Interviewer: The target is a nuclear transport factor 2 family protein from Actinomycetota, possibly one domain of it, and the binder is a nanobody, numbered sequentially.

Target: MELTARYAAALDLLQPEKLRQVFTTDAVWEIVGGARRLDGLDEIMEFMGRPEVHPGAHLMTNVFIDGVEVDPRDGGPLVRLSSRGVFPVGPSDPRNPVAVFYGTYDDDVVRTADGWRIRHRRYRFGS

Starting design: QVQLVETGGGLVQTGGSLRLSCKASGRISIFPYMGWFRQAPGKERDFVAKILPRVGSTTYADSVKGRFTISRDNASNMVYLLMNNLKPEDTAVYYCAALAYPGWAGDYADDYDYWGQGTQVTVSS

Here is the predicted structure of the unmutated complex.
């Protein structure tokens, strides 16, 4: 829950350096179906740091644990999260967003020395 | 898989008109934006226009404002670019694009996730 809120806040406030608190250094961010794939924290931060990429507020809802597994890399916990994103899209008018879009995130979350981090984030559109 | 196919390119005289079409393989209303970009030889892909298919809001590059019109038909999964008063500097390969992630603004080519193969527009002087 806190990780998804930190992700949204980092993007809405144009503070992409805070994504270091969200993702592992080897994390993958992708759109399901092969349309977009960002490999590693540096690519994620570079792409998400563009000023015109994030014009509005983001809301994360219905966050739940879809499963817990043993991470084959180190024997620690691998948590699978699911969440819904809510995205107003359109002209920058704080009184009236033009359209609202919904999407689904499916995340692999791992425990690191510095806390929980997303290692793989998958976005699905079209809902 | 989303697929985009452009048609309607060709050779036209200065001052002429041309209408480009983009057919999507699925519903276009799922996309926050669809747009047109163009690439002249030796240049980068430049933004031309975008549309928010769900509500019809449009945005244009300054160089085409007042001459070009982007439109869509959600029922047929089509996006159009009507180009009037064409100039030789409009000569380029025109690409249709769709933006899938609603977190992107849609003003740069890198914001777009799906692309057509392009259609050539040549404006003769």
């Amino acid at each position: 829950m806190e990780l998804t809120a930190r992700y949204a806040a980092a993007l809405d406030l144009l503070q992409p350096e805070k994504l270091r608190q969200v993702f592992t250094t080897d994390a993958v961010w992708e759109i399901v179906g092969g349309a977009r794939r960002l490999d590693g924290l540096d690519e994620i931060m570079e792409f998400m740091g563009r000023p015109e990429v994030h014009p509005g507020a983001h809301l994360m809802t219905n966050v739940f644990i879809d499963g817990v597994e043993v991470d084959p890399r180190d024997g620690g916990p691998l948590v699978r999260l699911s969440s819904r994103g809510v995205f107003p899209v359109g002209p920058s008018d704080p009184r009236n967003p033009v359209a609202v879009f919904y999407g689904t995130y499916d995340d692999d979350v791992v425990r690191t020395a510095d806390g929980w981090r997303i290692r793989h984030r998958r976005y699905r559109f079209g809902s | 898989q989303v697929q985009l196919v452009e048609t309607g390119g060709g050779l036209v005289q200065t001052g002429g008109s041309l209408r480009l079409s983009c057919k999507a393989s699925g519903r276009i209303s799922i996309f926050p934006y669809m747009g047109w970009f163009r690439q002249a030889p030796g240049k980068e892909r430049d933004f031309v226009a975008k549309i928010l298919p769900r509500v019809g809001s449009t945005t244009y590059a300054d160089s085409v404002k007042g001459r070009f019109t982007i439109s869509r038909d959600n029922a047929s999964n089509m996006v159009y670019l009507l180009m009037n008063n064409l100039k030789p500097e409009d000569t380029a390969v025109y690409y249709c694009a769709a933006l899938a992630y609603p977190g992107w603004a849609g003003d740069y080519a890198d914001d777009y996730d799906y692309w057509g193969q392009g259609t050539q527009v040549t404006v003769s002087s």

How does it sit?

Designer: Every structure and outcome here is a computed prediction, with nothing measured in a lab. The binder's CDR3 sets Y101 and P102 among target aromatics, including F87 and Y123, while its D111 and D113 form salt bridges with target R50 and R36, respectively. CDR1 and CDR2 cover target V89, F101 and their neighbours.

Interviewer: The first trial is V55F/D111N. What happens?

Designer: It ranks lower than the start. Binder V55 lay against target V98, and N111 lacks the charge that paired with target R50. The variant has no reliable placement, so either added bulk or lost charge could be responsible.

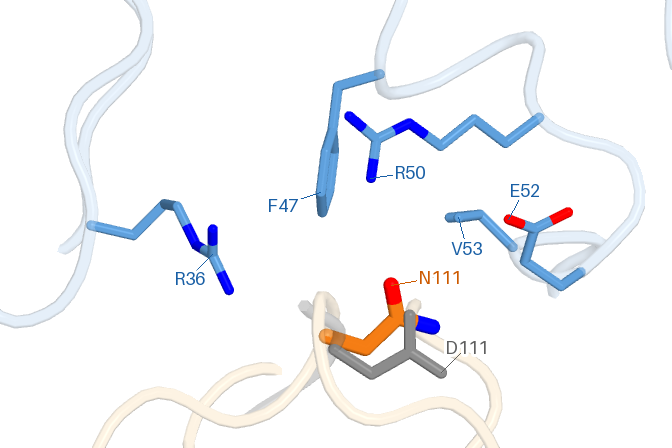
D111N near target R36, F47 and R50, with the old side chain gray, the new one orange and target residues blue. Throughout, dashed lines are the polar contacts of just the one model drawn; the text follows the consensus of the predictions, so the two can differ.

Interviewer: And Y101N/D113L?

Designer: That comes out far behind, with its position uncertain. Binder Y101 hydrogen-bonded to target Y7 and Y105 and nestled against W29, F87 and Y123. Asparagine probably cannot fill that space, and leucine cannot keep the salt bridge to target R36.

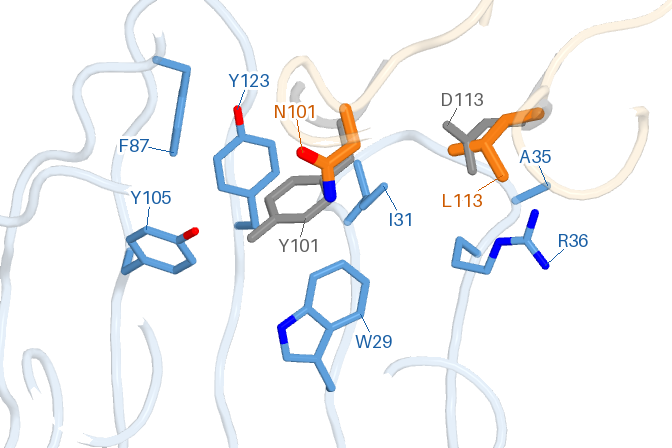
Y101N/D113L with target W29, R36, F87, Y105 and Y123.

Interviewer: What about P32A/D111L?

Designer: The predicted effect is negative. Alanine trims a CDR1 proline that rested on target V89 and F101, and leucine removes the charge facing target R50. No dependable structure shows which matters more.

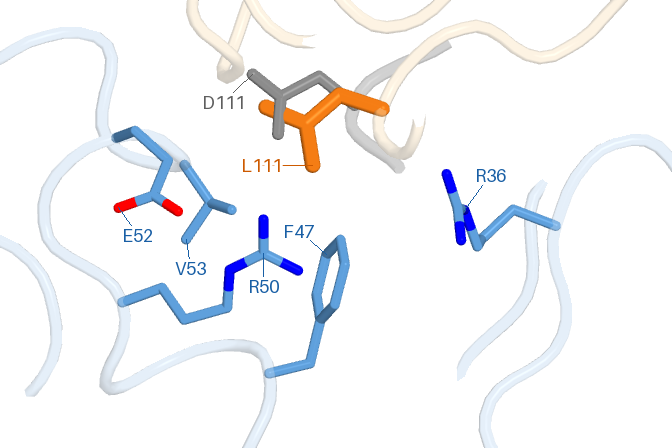
D111L near target R36, F47 and R50.

Interviewer: How does R27N/D113K fare?

Designer: It scores far below the start. Binder R27 only grazed target G126, whereas D113 paired with target R36. Lysine there would face a like charge, a plausible cause, though the variant's placement is unresolved.

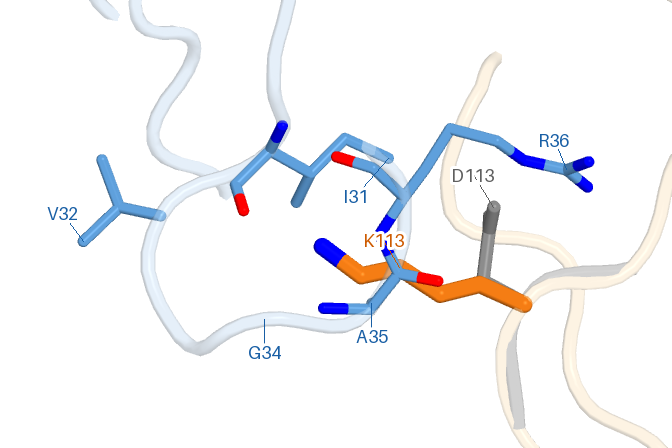
D113K, laid onto the earlier design's pose, near target I31, A35 and R36.

Interviewer: What does I30N/G103F do?

Designer: The ranking is about level, so the start remains the running best. In CDR1, N30 loosens isoleucine's contact with target F125 and G126. In CDR3, F103 keeps the backbone hydrogen bond to target H54 and reaches L11, V53 and H58. Gains and losses may cancel.

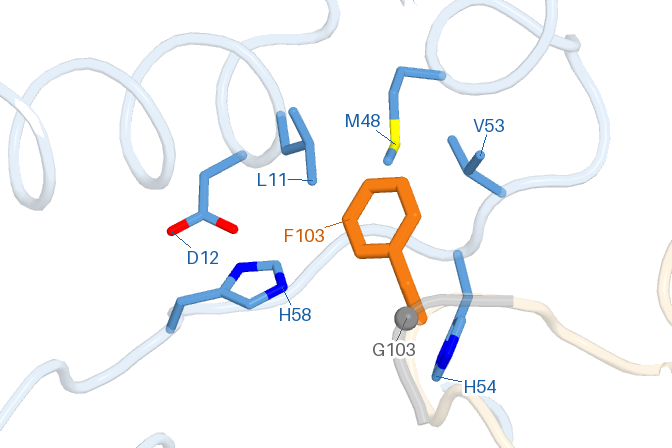
G103F among target L11, V53, H54 and H58.

Interviewer: And S57A/Y112T?

Designer: It falls behind, and the prediction settles on no clear pose. Binder S57 merely brushed target V98, and Y112 bonded to target R36 through its backbone, which threonine could also do. Those contacts don't explain the drop.

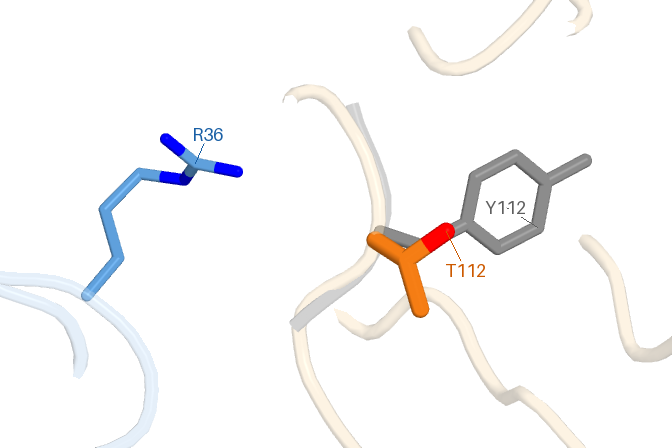
Y112T beside target R36.

Interviewer: What comes of P102H/D107N?

Designer: This ranks lower. Binder H102 keeps proline's contacts with target F87 and Y123 and hydrogen-bonds to H58 and Y123, while the previously unengaged position 107 bonds to target E52. But binder Y101 loses target F87 and its bond to Y105, so the new bonds may cost the neighbouring tyrosine its fit.

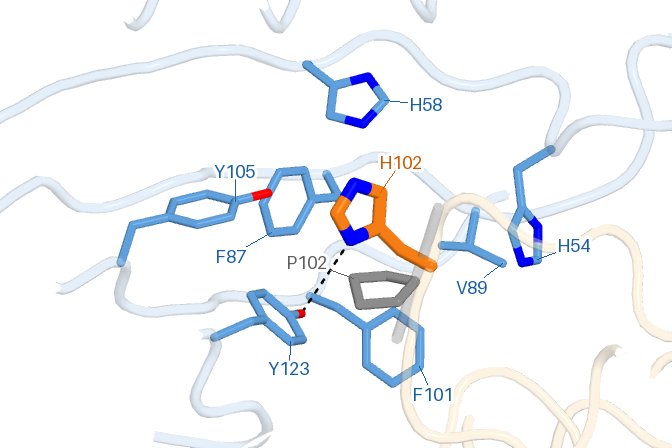
P102H among target H58, F87, F101 and Y123.

Interviewer: How about R54S/P102G?

Designer: The predicted effect is strongly negative, with no trustworthy pose. Binder R54 bonded to the backbone of target V100 and, like P102, touched target F101. Serine is much shorter, and glycine gives up proline's ring and rigidity. Either could undermine the fit.

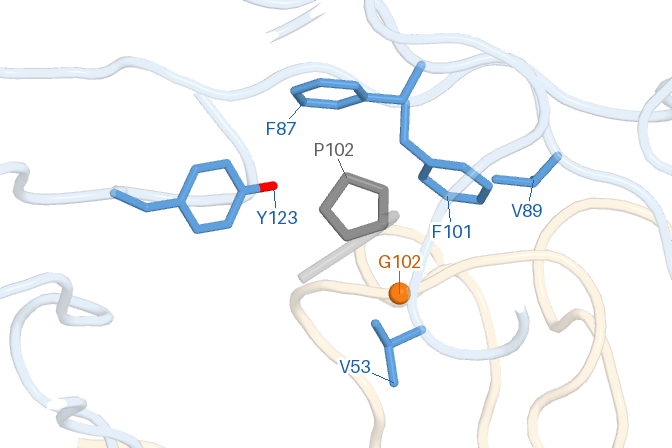
P102G near target F87, F101 and Y123.

Interviewer: What happens with A100L/D110F?

Designer: It comes out ahead and becomes the running best. Binder F110 retains the backbone bond to target R36 and adds a ring against target F47. Position 100 trades alanine's contact with target F125 for light touches on I31 and A35. The aromatic pairing is a likely contributor, though neither edit is tested alone.

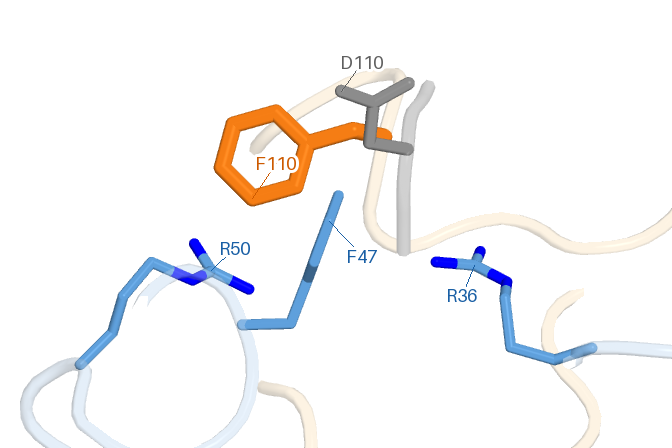
D110F with target R36, F47 and R50.

Interviewer: On that background, what does W104T/Y108R do?

Designer: It scores above the running best, and both edits carry forward. Binder T104 keeps tryptophan's contact with target F47 but gives up M48. Where tyrosine skimmed target R50, R108 lies along it despite their like charges and hydrogen-bonds to the backbone of target E46 and F47. Binder D107 also gains a salt bridge to target R50. This polar network may outweigh the lost bulk.

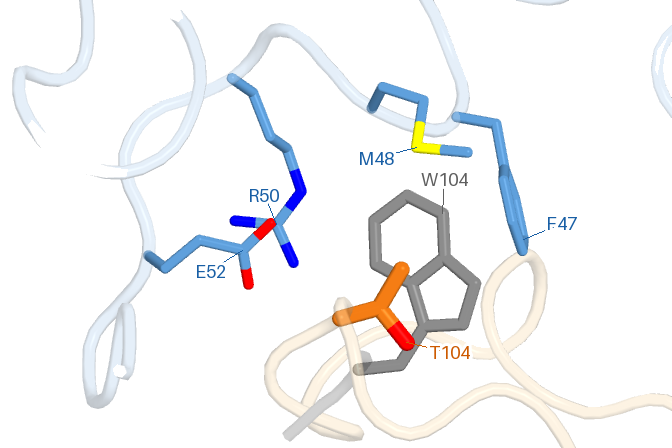
W104T near target F47, M48 and R50.

Interviewer: And Y101H/P102E?

Designer: That ranks far lower than the running best. Binder H101 touches target I31 and F47, abandoning tyrosine's contacts with W29, M48, F87, Y105 and Y123. Binder E102 hydrogen-bonds to target Y7, H58 and Y105, but burying a charge among aromatics is usually costly. The new bonds apparently don't compensate.

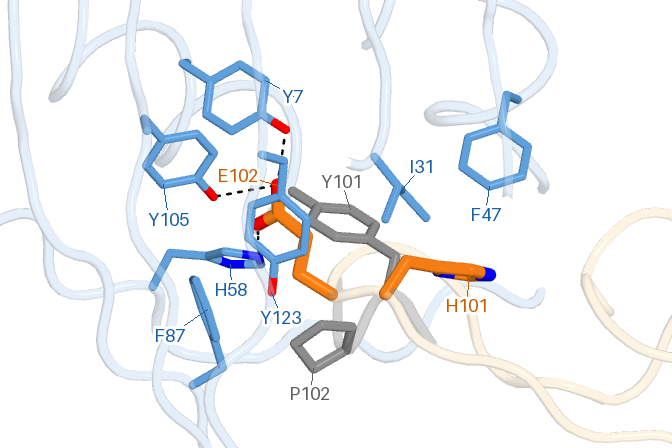
Y101H/P102E among target Y7, F47, H58, F87, Y105 and Y123.

Interviewer: What about F31I/L52F?

Designer: It lands far behind, without a credible placement. Binder F31 had only a glancing contact with target F101 in the running best, while L52 fitted against target V89, A99 and F101. Phenylalanine may be too bulky there, but the CDR1 edit could also contribute.

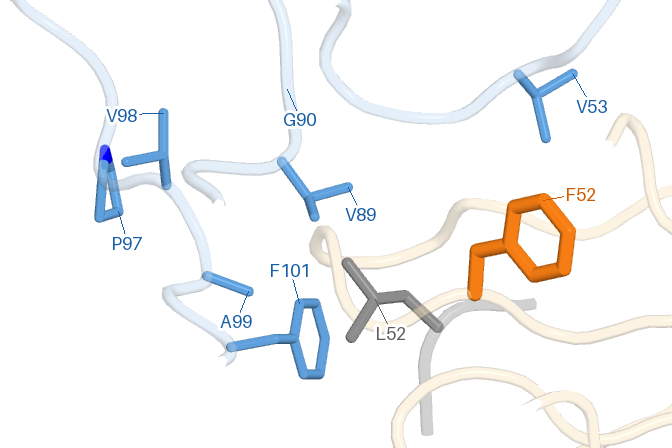
L52F facing target V89, A99 and F101.

Interviewer: How does L52S/R108L do?

Designer: The predicted effect is negative. Binder S52 keeps just a faint contact with target V89, suggesting that leucine's size suits this patch. Binder L108 still lies against target R50, but its side chain cannot make arginine's bonds to the E46 and F47 backbone.

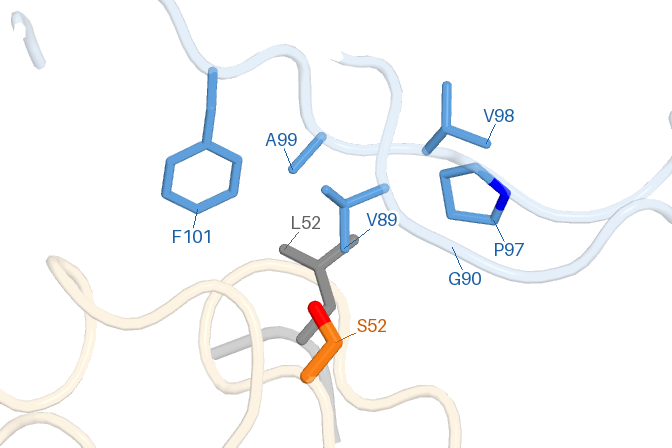
L52S facing target V89, A99 and F101.

Interviewer: And L100M/D113M?

Designer: It scores below the running best. Binder M100 holds target F125 but loses I31. Binder M113 spreads over target I31, A35, R36 and F47, giving up the salt bridge. As with the other replacements at 113, the missing negative charge may be what counts.

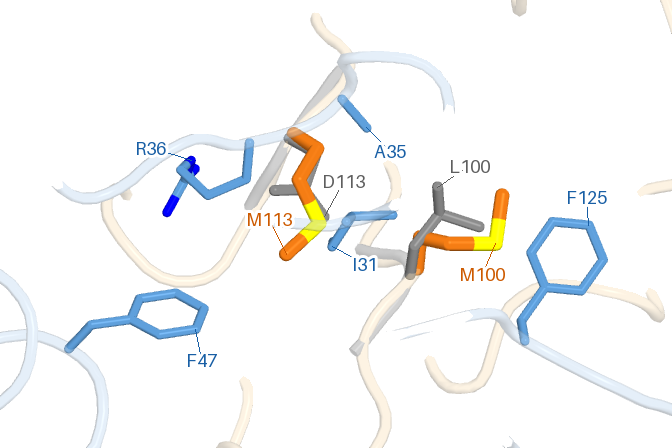
D113M/L100M with target I31, A35, R36, F47 and F125.

Interviewer: What does S29G/A105E do?

Designer: The ranking is essentially unchanged, and neither edit is kept. Binder position 29 grazes target F101 either way. Binder E105 loses alanine's backbone bond to target E52 and only skims the R50 to H54 loop, with little apparent cost.

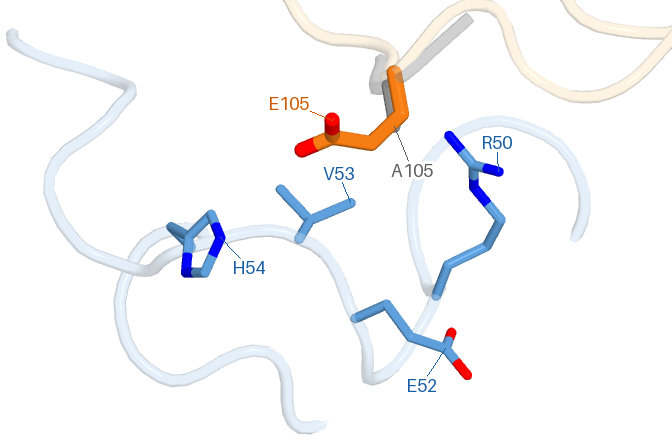
A105E beside target R50, E52, V53 and H54.

Interviewer: Which design is best overall?

Designer: The one carrying A100L/W104T/Y108R/D110F. It ranks far higher than the start, and its interface is predicted with confidence.

Final design: QVQLVETGGGLVQTGGSLRLSCKASGRISIFPYMGWFRQAPGKERDFVAKILPRVGSTTYADSVKGRFTISRDNASNMVYLLMNNLKPEDTAVYYCAALLYPGTAGDRAFDYDYWGQGTQVTVSS

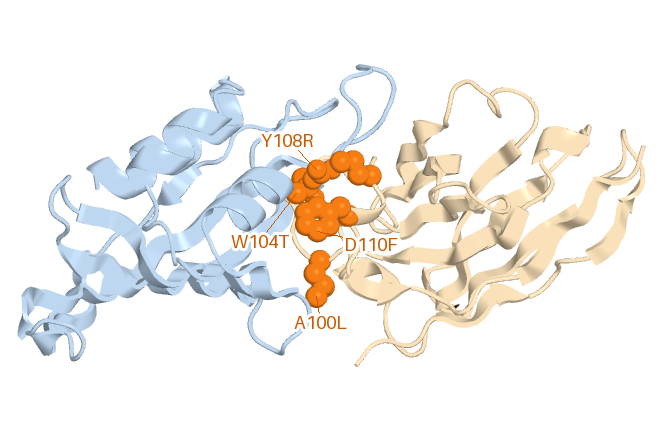
The whole final complex, with the target pale blue, the binder pale orange and side chains that differ from the start as orange spheres.

Interviewer: What does this target want from a binder?

Designer: The edits come in pairs, so each preference is an inference. The predictions favor tyrosine at binder 101 and proline at 102, filling the aromatic site around target F87 and Y123. They favor a medium hydrophobic side chain at binder 52, against target V89, A99 and F101, with arginine at 54 reaching the target's V100 backbone. Near target F47, they favor phenylalanine at binder 110 and arginine at 108 for backbone hydrogen bonds, in a design with leucine at 100 and a small threonine at 104.

They also favor keeping aspartate at binder 113, opposite target R36, and at 111, which starts out paired with target R50. Avoid removing those charges, shrinking binder Y101, replacing P102 with polar or flexible residues, or making L52 much larger or smaller.